# Tuning an antibody against a Gemmatimonadota tRNA methyltransferase

The target is a putative tRNA (cytidine(34)-2'-O)-methyltransferase from Gemmatimonadota.

Target sequence: MSLTVVVIEPQIPPNTGNIARLCAATDTSLQLVEPLGFSLDDDQLQRAGLDYWNEVDLWVHPSWREFRDAVSRDRCLYFSAHGGQSYLLAPFSSNSVLVFGNETMGLPERIREKHPERVYRIPMRPAVRSLNLATAVGIVLYEALRRVGAELEDGTPPTDAPTERPRRPRRGRVDHSTQHSGGGEGQSES

Starting antibody Fv, numbered sequentially along each chain: VH: QVQLQESGPGLVKPSETLSLTCTVSGGSINSRVFAWGWIRQPPGKGLEWIGSIYFRGITAYNPSLKSRVTISVDTSKNQFSLKMNSMTAADTAVYYCARSILYYGRYDNDPIPGYIDYWGQGTLVTVSS VL: QSALTQPPSVSGAPGQRVAISCTGSSANIGGGYVVHWYQQLPRTAPKLLIYGNKYRPSGVPDRFSGSQSGTSASLVITGLQPEDEADYFCQSYDSSTLSVVFGTGTKVTVL

Folding the sequences together gives this model.
Amino acid sequence: MSLTVVVIEPQIPPNTGNIARLCAATDTSLQLVEPLGFSLDDDQLQRAGLDYWNEVDLWVHPSWREFRDAVSRDRCLYFSAHGGQSYLLAPFSSNSVLVFGNETMGLPERIREKHPERVYRIPMRPAVRSLNLATAVGIVLYEALRRVGAELEDGTPPTDAPTERPRRPRRGRVDHSTQHSGGGEGQSES
Amino acid sequence: QVQLQESGPGLVKPSETLSLTCTVSGGSINSRVFAWGWIRQPPGKGLEWIGSIYFRGITAYNPSLKSRVTISVDTSKNQFSLKMNSMTAADTAVYYCARSILYYGRYDNDPIPGYIDYWGQGTLVTVSS
Amino acid sequence: QSALTQPPSVSGAPGQRVAISCTGSSANIGGGYVVHWYQQLPRTAPKLLIYGNKYRPSGVPDRFSGSQSGTSASLVITGLQPEDEADYFCQSYDSSTLSVVFGTGTKVTVL
Repeated sequence: MSLTVVVIEPQIPPNTGNIARLCAATDTSLQLVEPLGFSLDDDQLQRAGLDYWNEVDLWVHPSWREFRDAVSRDRCLYFSAHGGQSYLLAPFSSNSVLVFGNETMGLPERIREKHPERVYRIPMRPAVRSLNLATAVGIVLYEALRRVGAELEDGTPPTDAPTERPRRPRRGRVDHSTQHSGGGEGQSES
Repeated sequence: QVQLQESGPGLVKPSETLSLTCTVSGGSINSRVFAWGWIRQPPGKGLEWIGSIYFRGITAYNPSLKSRVTISVDTSKNQFSLKMNSMTAADTAVYYCARSILYYGRYDNDPIPGYIDYWGQGTLVTVSS
Repeated sequence: QSALTQPPSVSGAPGQRVAISCTGSSANIGGGYVVHWYQQLPRTAPKLLIYGNKYRPSGVPDRFSGSQSGTSASLVITGLQPEDEADYFCQSYDSSTLSVVFGTGTKVTVL
């Protein structure tokens, strides 16, 4: 079982590229719901995804209705600055679907109103209005991975360098952190 | 800018095999997010989807044509091809190659071709003795 | 085997509004499969006009709009222009045949 990240109507190519890289690094499925604010062959999208773009388990849905008909409601957890509960309280499971809005509109209001008990937020100081979308995805995804006990295969650092220092084996997770590129909001609020 | 160009014979004899190639430029045919397809249009008539190919060599074919159609890809040449056996006069049409967005397949179905954002210019294939 | 049904032709004077219907079934449009629209000028390849029922690609004028309801979709052209004289095709997916389906096509004539 693997986690799935869903982005509804993403608008900013570098954010989606960075999310794709994050999903590739964590063996996470990525799903996009149209319309997109960019073409899938956009240069900024490709550059942000770099070597990982073709390795991510990526799917596109033509509409919210087709997504809803394809993905079980009980797997979906929604993330928005409007969420009534901390994301730390979200009931992550090994097959959870982590649903985010886009940079300009956030999570659609109709979704927040229909499933308010399944909408969660990343707590922030009152002076902060929102996080970059790729940053928010990274925070929530790694909490989900921690909660479900996922262990990523962590490679030994390369050893082709001179042997002037001892190299120690790596254990645990490696954060491939996203490089943020703008004021997009997956969780912005009104 | 992506461009698609059909090539192949304009005349095919009845019962013979049609072979067409589409050359893709301005982008890679090796893609997880696009499907590569063939559509035909008999003179003065509508559009008919023949089939599409996408990542890992997965194909989808129009059921009415499936028994005599093969679509394949050659990534080293950035090309994909159509072979259609047992041609008849009813197969006379303009043949287009096309790029589609690839959508999630609902209900455990294979992925499905979506809208076509790039078309080739089309090539007329006439089936005549 | 099922095609989406369109009227064979519609006509209007410049500046008028015309609408083109695209009628399907519960296996395609009625099953929630989106509709795309293509414009085909004489002796040219089709061109994407509307996708996802109602969205316009860059470069398509806002006088073109799309909608979907039930088992049918509609393309509306407001402020009809001479260059809109073309054939128009809808497209969807049919879950019963697992195939891409096109509409029968509509010729728009500008009077």

All structures and effects below are computed predictions and may not reflect real binding.

## CDR-H3 and the light-chain edge

The first step is heavy R99K/Y103L, and predicted affinity decreases sharply. In the starting design, heavy R99 forms a salt bridge with the target's D41, while heavy Y103 hydrogen-bonds to the target's E34 and lies against E34, V60, H61 and P62. Lysine keeps the charge with less reach, and leucine has neither ring nor hydroxyl. The variant has no reliable pose, and either mutation could be responsible.

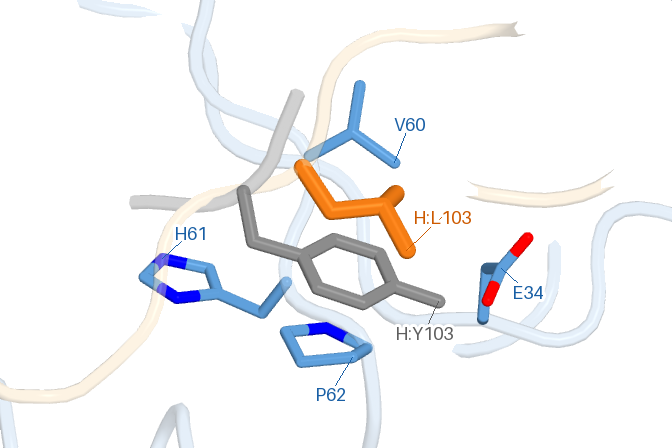
Heavy Y103L near the target's E34, V60, H61 and P62, with the old side chain gray, the new one orange and target residues blue. These views use one predicted model apiece and draw its polar contacts as dashes; the description keeps to bonds found in a majority of the models.

Light V34S/Y55H scores below the incumbent, which is still the starting design. Light V34, in CDR-L1, rests on the target's P62 and hydrogen-bonds through its backbone to E66. Serine still bonds to E66 but leaves the proline. Light H55, in CDR-L2, touches the target's P35 as tyrosine did, and the pose shifts. Proline may prefer less polar neighbors at either spot.

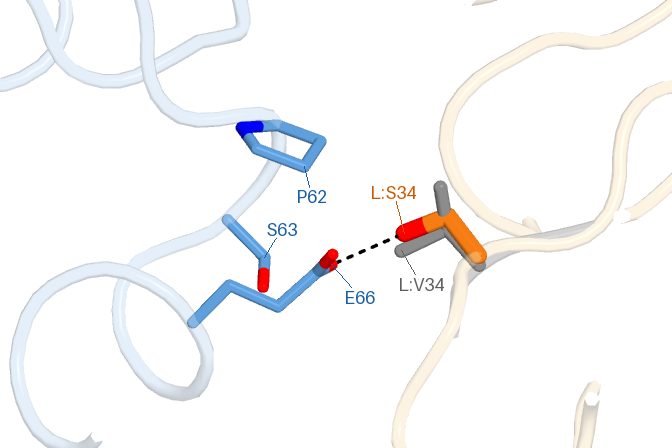
Light V34S beside the target's P62, S63 and E66, with the old binder laid onto the new pose.

Heavy D110G/light Y55F is predicted to be advantageous and becomes the incumbent. Heavy position 110, in CDR-H3, has no lasting target contact before or after, and light F55 keeps a ring against the target's P35. The pose adjusts, taking heavy R106 off the target's A70. These contacts don't explain the gain, though removing an aspartate could plausibly help near an acidic surface.

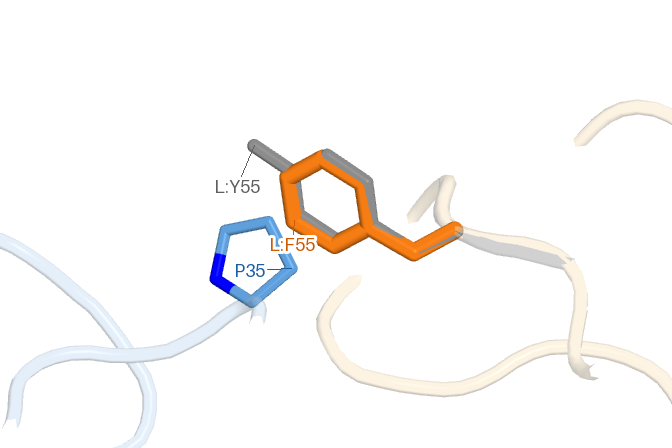
Light Y55F at the target's P35, with the old binder laid onto the new pose.

Heavy Y103M is expected to hurt badly. Methionine is hydrophobic, but it cannot replace tyrosine's hydrogen bond to the target's E34 or lay a flat ring against V60, H61 and P62. No dependable pose emerges, suggesting that this tyrosine's loss could alone account for the first step's result.

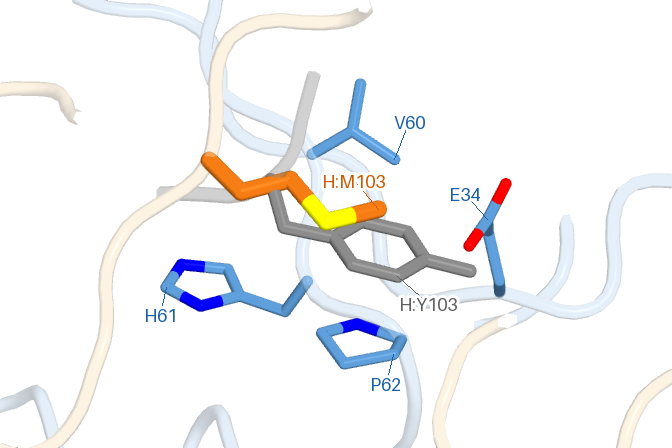
Heavy Y103M among the target's E34, V60, H61 and P62.

## CDR-H1 and the rim of the interface

With heavy V33M/light V34A, the predicted effect is strongly negative. Heavy V33, in CDR-H1, nestles against the target's L40 and L58, where a longer methionine may not fit. Alanine at light 34 offers less surface to the target's P62. Both compact valines are gone at once and the complex cannot be modelled with confidence, so the blame remains undivided.

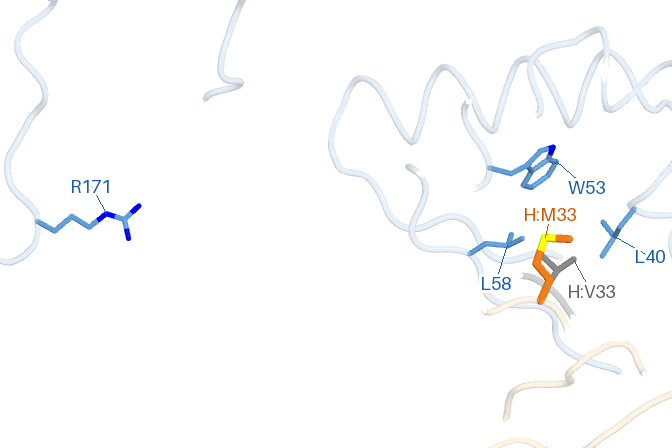
Heavy V33M near the target's L40, W53 and L58.

Heavy R32Y/Y107H scores far below the incumbent. Heavy R32, which initially paired with the target's D57, lies against the target's R171 at this stage, and heavy Y107 touches the target's D69. The mutations remove a positive charge and shrink a ring near an acidic surface, but with no trustworthy pose the cause stays unclear.

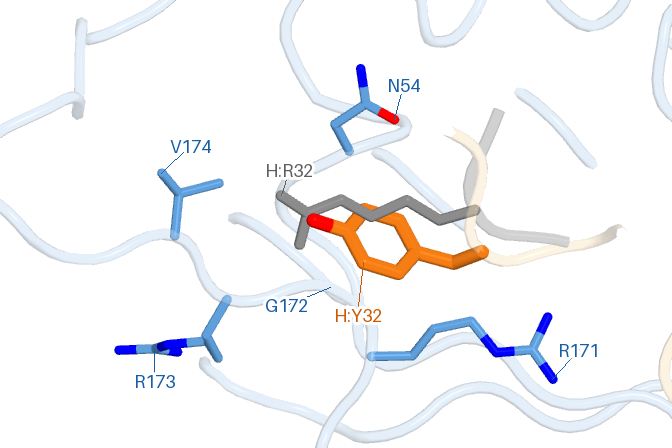
Heavy R32Y near the target's N54 and R171, with the variant laid onto the earlier design's pose.

Light Y51W brings a large decrease in predicted affinity. This framework tyrosine sits against the target's P35, and tryptophan extends the contact to E34. As the pose moves, however, heavy Y115 loses its hydrogen bond to the target's E34, and heavy R106 no longer lies against E66. The bigger ring probably crowds its neighbors, costing more than its extra surface earns.

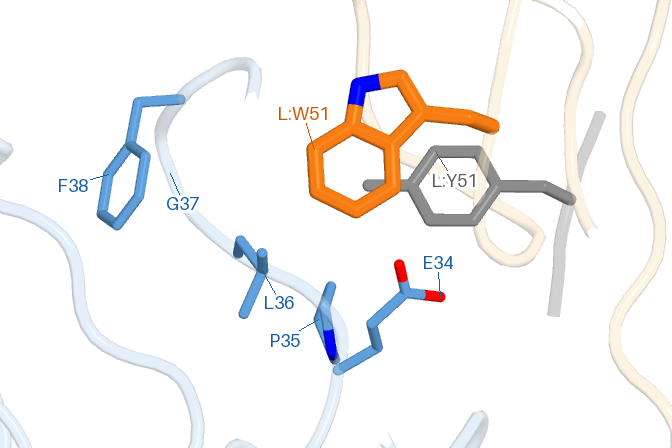
Light Y51W beside the target's E34, P35 and L36.

## CDR-H3 and the target's acidic residues

Heavy R106G is predicted to be severely damaging. The arginine lies along a target helix, touching E66 and forming a salt bridge with D69, although the like-charged R65 is close by. Glycine removes the side chain and may loosen the loop, leaving no convincing pose. Any relief from repulsion is apparently outweighed.

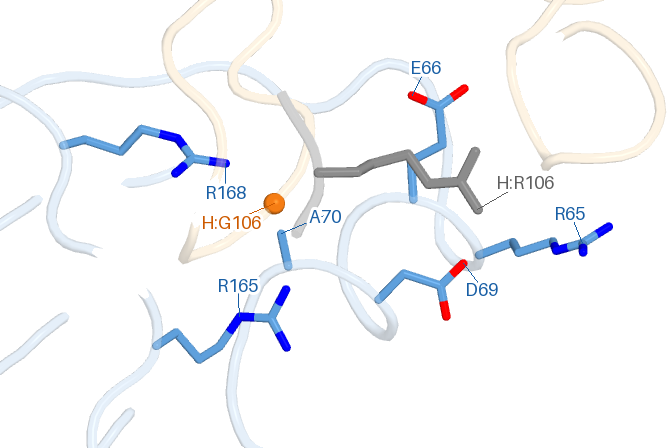
Heavy R106G near the target's R65, E66, D69 and A70, with the variant laid onto the earlier design's pose.

Heavy P111R increases predicted affinity and is carried forward. Proline only rested on the target's W59. Arginine keeps that contact, adds a salt bridge to D57 and hydrogen-bonds to the backbone of L58. Its long aliphatic stem and charged tip seem well suited to an aromatic ring beside an acid.

The pose also resettles. Heavy R32 meets the target's N54, and heavy F34 regains the target's L40 and D41. Heavy F55 leaves the target's W59, while heavy R106 loses its packing on the target's E66 and its salt bridge to D69.

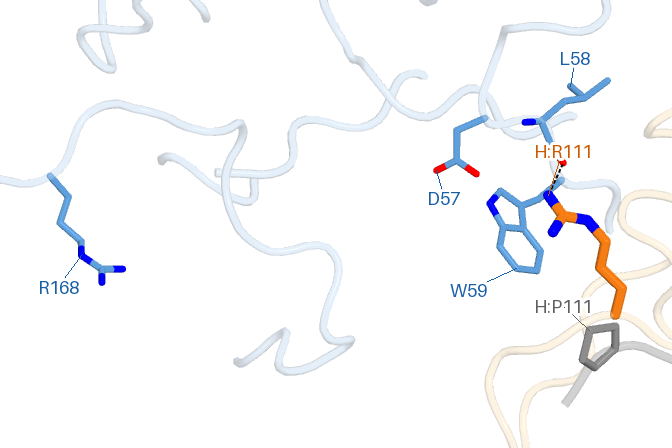
Heavy P111R with the target's D57, L58 and W59.

For heavy I101R, the predicted effect is strongly negative. Isoleucine sits against the target's L40, whereas arginine appears in a different pose altogether, hydrogen-bonding to the target's H61 and pairing with E66. A charge probably cannot be accommodated beside the leucine, and the new bonds do not make up for abandoning the earlier arrangement.

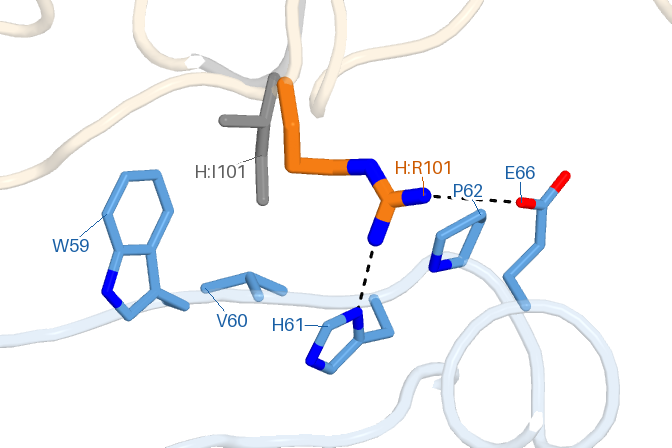
Heavy I101R near the target's H61, P62 and E66, with the old binder laid onto the new pose.

## Around the target's E34 and V60

Heavy A35G/Y115K scores above the incumbent and replaces it. Heavy position 35, in CDR-H1, has no persistent target contact as either residue. At heavy 115, in CDR-H3, a hydrogen bond to the target's E34 becomes a salt bridge. The binder shifts, so heavy R32 leaves the target's N54 and heavy Y103 leaves H61. The charge pair is the likelier source of the gain, though glycine may contribute.

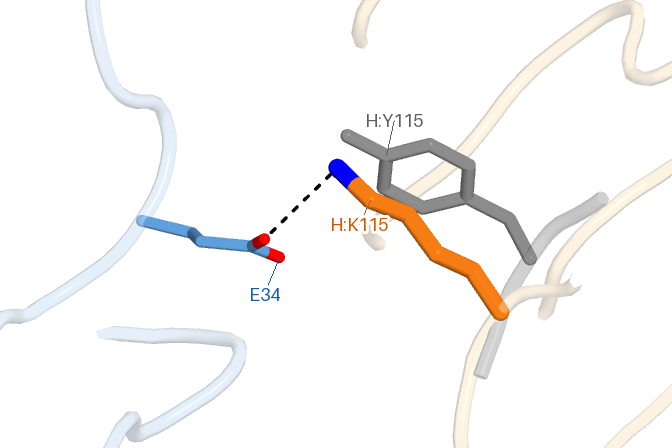
Heavy Y115K next to the target's E34.

Heavy Y104F/light Y51S is predicted to be tolerated, with no real change, so the incumbent stays. Like tyrosine, heavy F104 lies against the target's W59, H61 and A70 and makes a backbone-to-backbone hydrogen bond with V60. Light S51 lets go of the target's P35, while heavy Y103 recovers the target's H61 in a shifted pose. Unless the mutations offset each other, both the heavy 104 hydroxyl and the light 51 ring look dispensable.

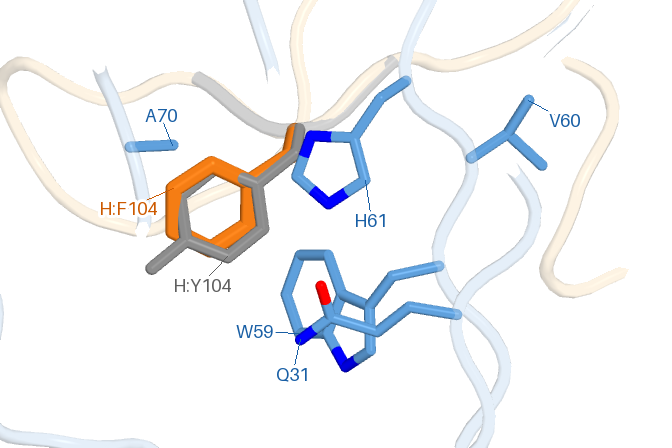
Heavy Y104F among the target's W59, V60, H61 and A70.

Predicted affinity decreases with heavy K115S. Short, neutral serine loses the salt bridge to the target's E34 and finds no stable partner. Light Y51 moves against that glutamate but evidently does not compensate. This single mutation supports the idea that the lysine's charge and reach matter.

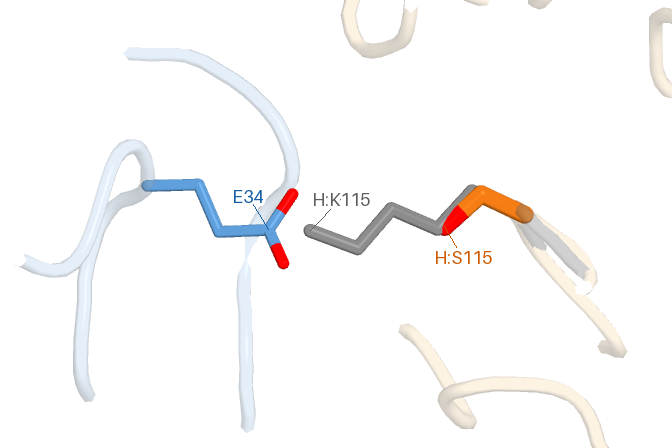
Heavy K115S near the target's E34.

Heavy L102F/K115S is expected to hurt severely. The salt bridge to the target's E34 is again removed, and heavy L102, which only grazes the target's V60, becomes bulkier. No credible pose results. Since serine alone costs less, phenylalanine likely adds damage, perhaps by distorting CDR-H3.

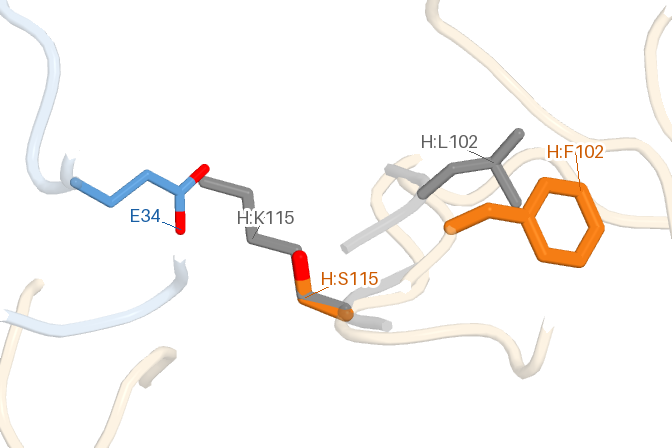
Heavy L102F/K115S with the target's E34, the variant laid onto the earlier design's pose.

Heavy Y103M, now made on the current incumbent, scores far below it. The tyrosine here hydrogen-bonds to the target's E34 and presses against E34, V60 and P62. With methionine, the pose is again uncertain. Even with heavy K115 available to pair with that glutamate, the tyrosine appears necessary.

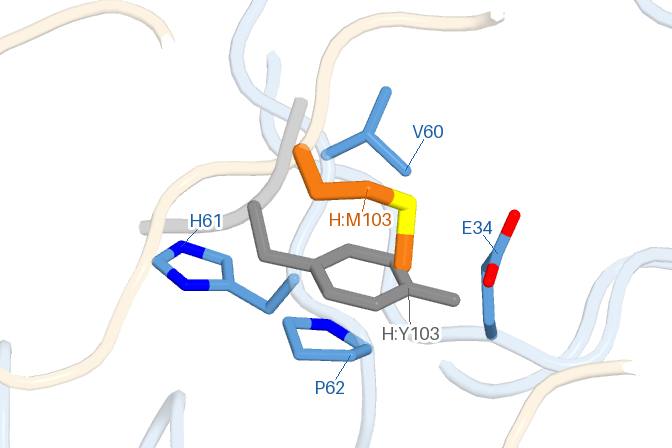
Heavy Y103M near the target's E34, V60, H61 and P62.

Heavy S28N/I101M leaves predicted affinity about the same and is not kept. Heavy position 28, in CDR-H1, makes no sustained target contact either way. Heavy M101 preserves isoleucine's contact with the target's L40 and also reaches V60 as the pose shifts. Set beside the arginine result, this suggests that hydrophobicity matters more here than exact shape.

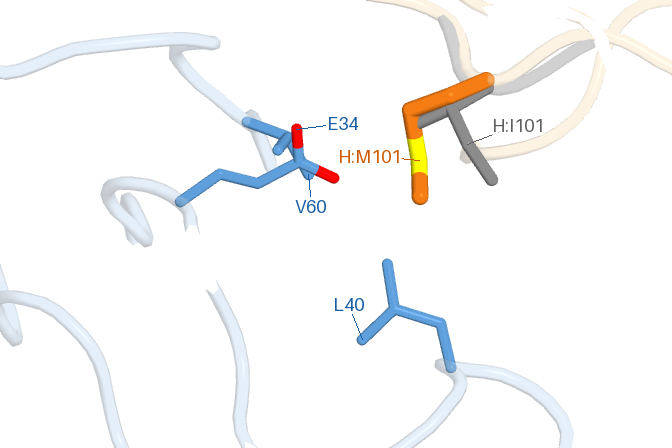
Heavy I101M with the target's E34, L40 and V60.

## The whole interface

The best design carries heavy A35G/D110G/P111R/Y115K and light Y55F. It scores far above the start, with a confidently predicted interface.

Its sequence: VH: QVQLQESGPGLVKPSETLSLTCTVSGGSINSRVFGWGWIRQPPGKGLEWIGSIYFRGITAYNPSLKSRVTISVDTSKNQFSLKMNSMTAADTAVYYCARSILYYGRYDNGRIPGKIDYWGQGTLVTVSS VL: QSALTQPPSVSGAPGQRVAISCTGSSANIGGGYVVHWYQQLPRTAPKLLIYGNKFRPSGVPDRFSGSQSGTSASLVITGLQPEDEADYFCQSYDSSTLSVVFGTGTKVTVL

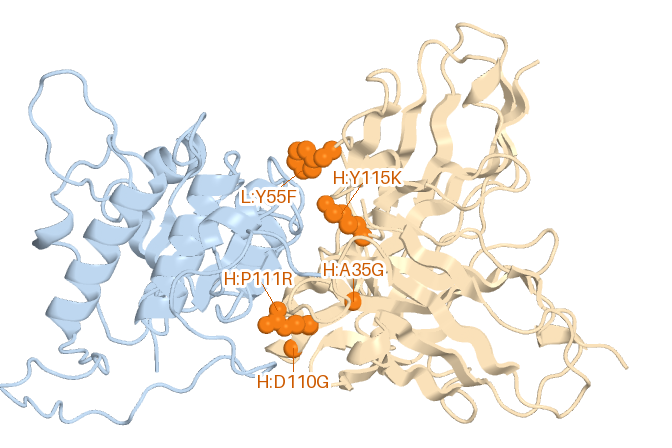
The final complex, with the target pale blue, the binder pale orange and side chains that differ from the start as orange spheres.

The predictions favor an aromatic CDR-H3 center against the target's W59 to P62 stretch. Heavy 103 wants tyrosine, which also bonds to the target's E34, while heavy 104 appears to accept tyrosine or phenylalanine.

Around that center, they favor long, positive side chains facing the target's acids: heavy R111 at D57, heavy R106 at the E66/D69 helix and heavy K115 at E34. Heavy R99 also pairs with the target's D41, though it is never changed alone.

Nonpolar contacts complete the modelled interface. Heavy V33, heavy F34 and isoleucine or methionine at heavy 101 cover the target's L40, while light V34 and light F55 meet the target's P62 and P35, respectively.

The predictions argue against charge at heavy 101, tryptophan at light 51 and probably extra bulk at heavy 102. They also disfavor replacing heavy Y103 with an aliphatic residue or trimming away heavy R106 or K115.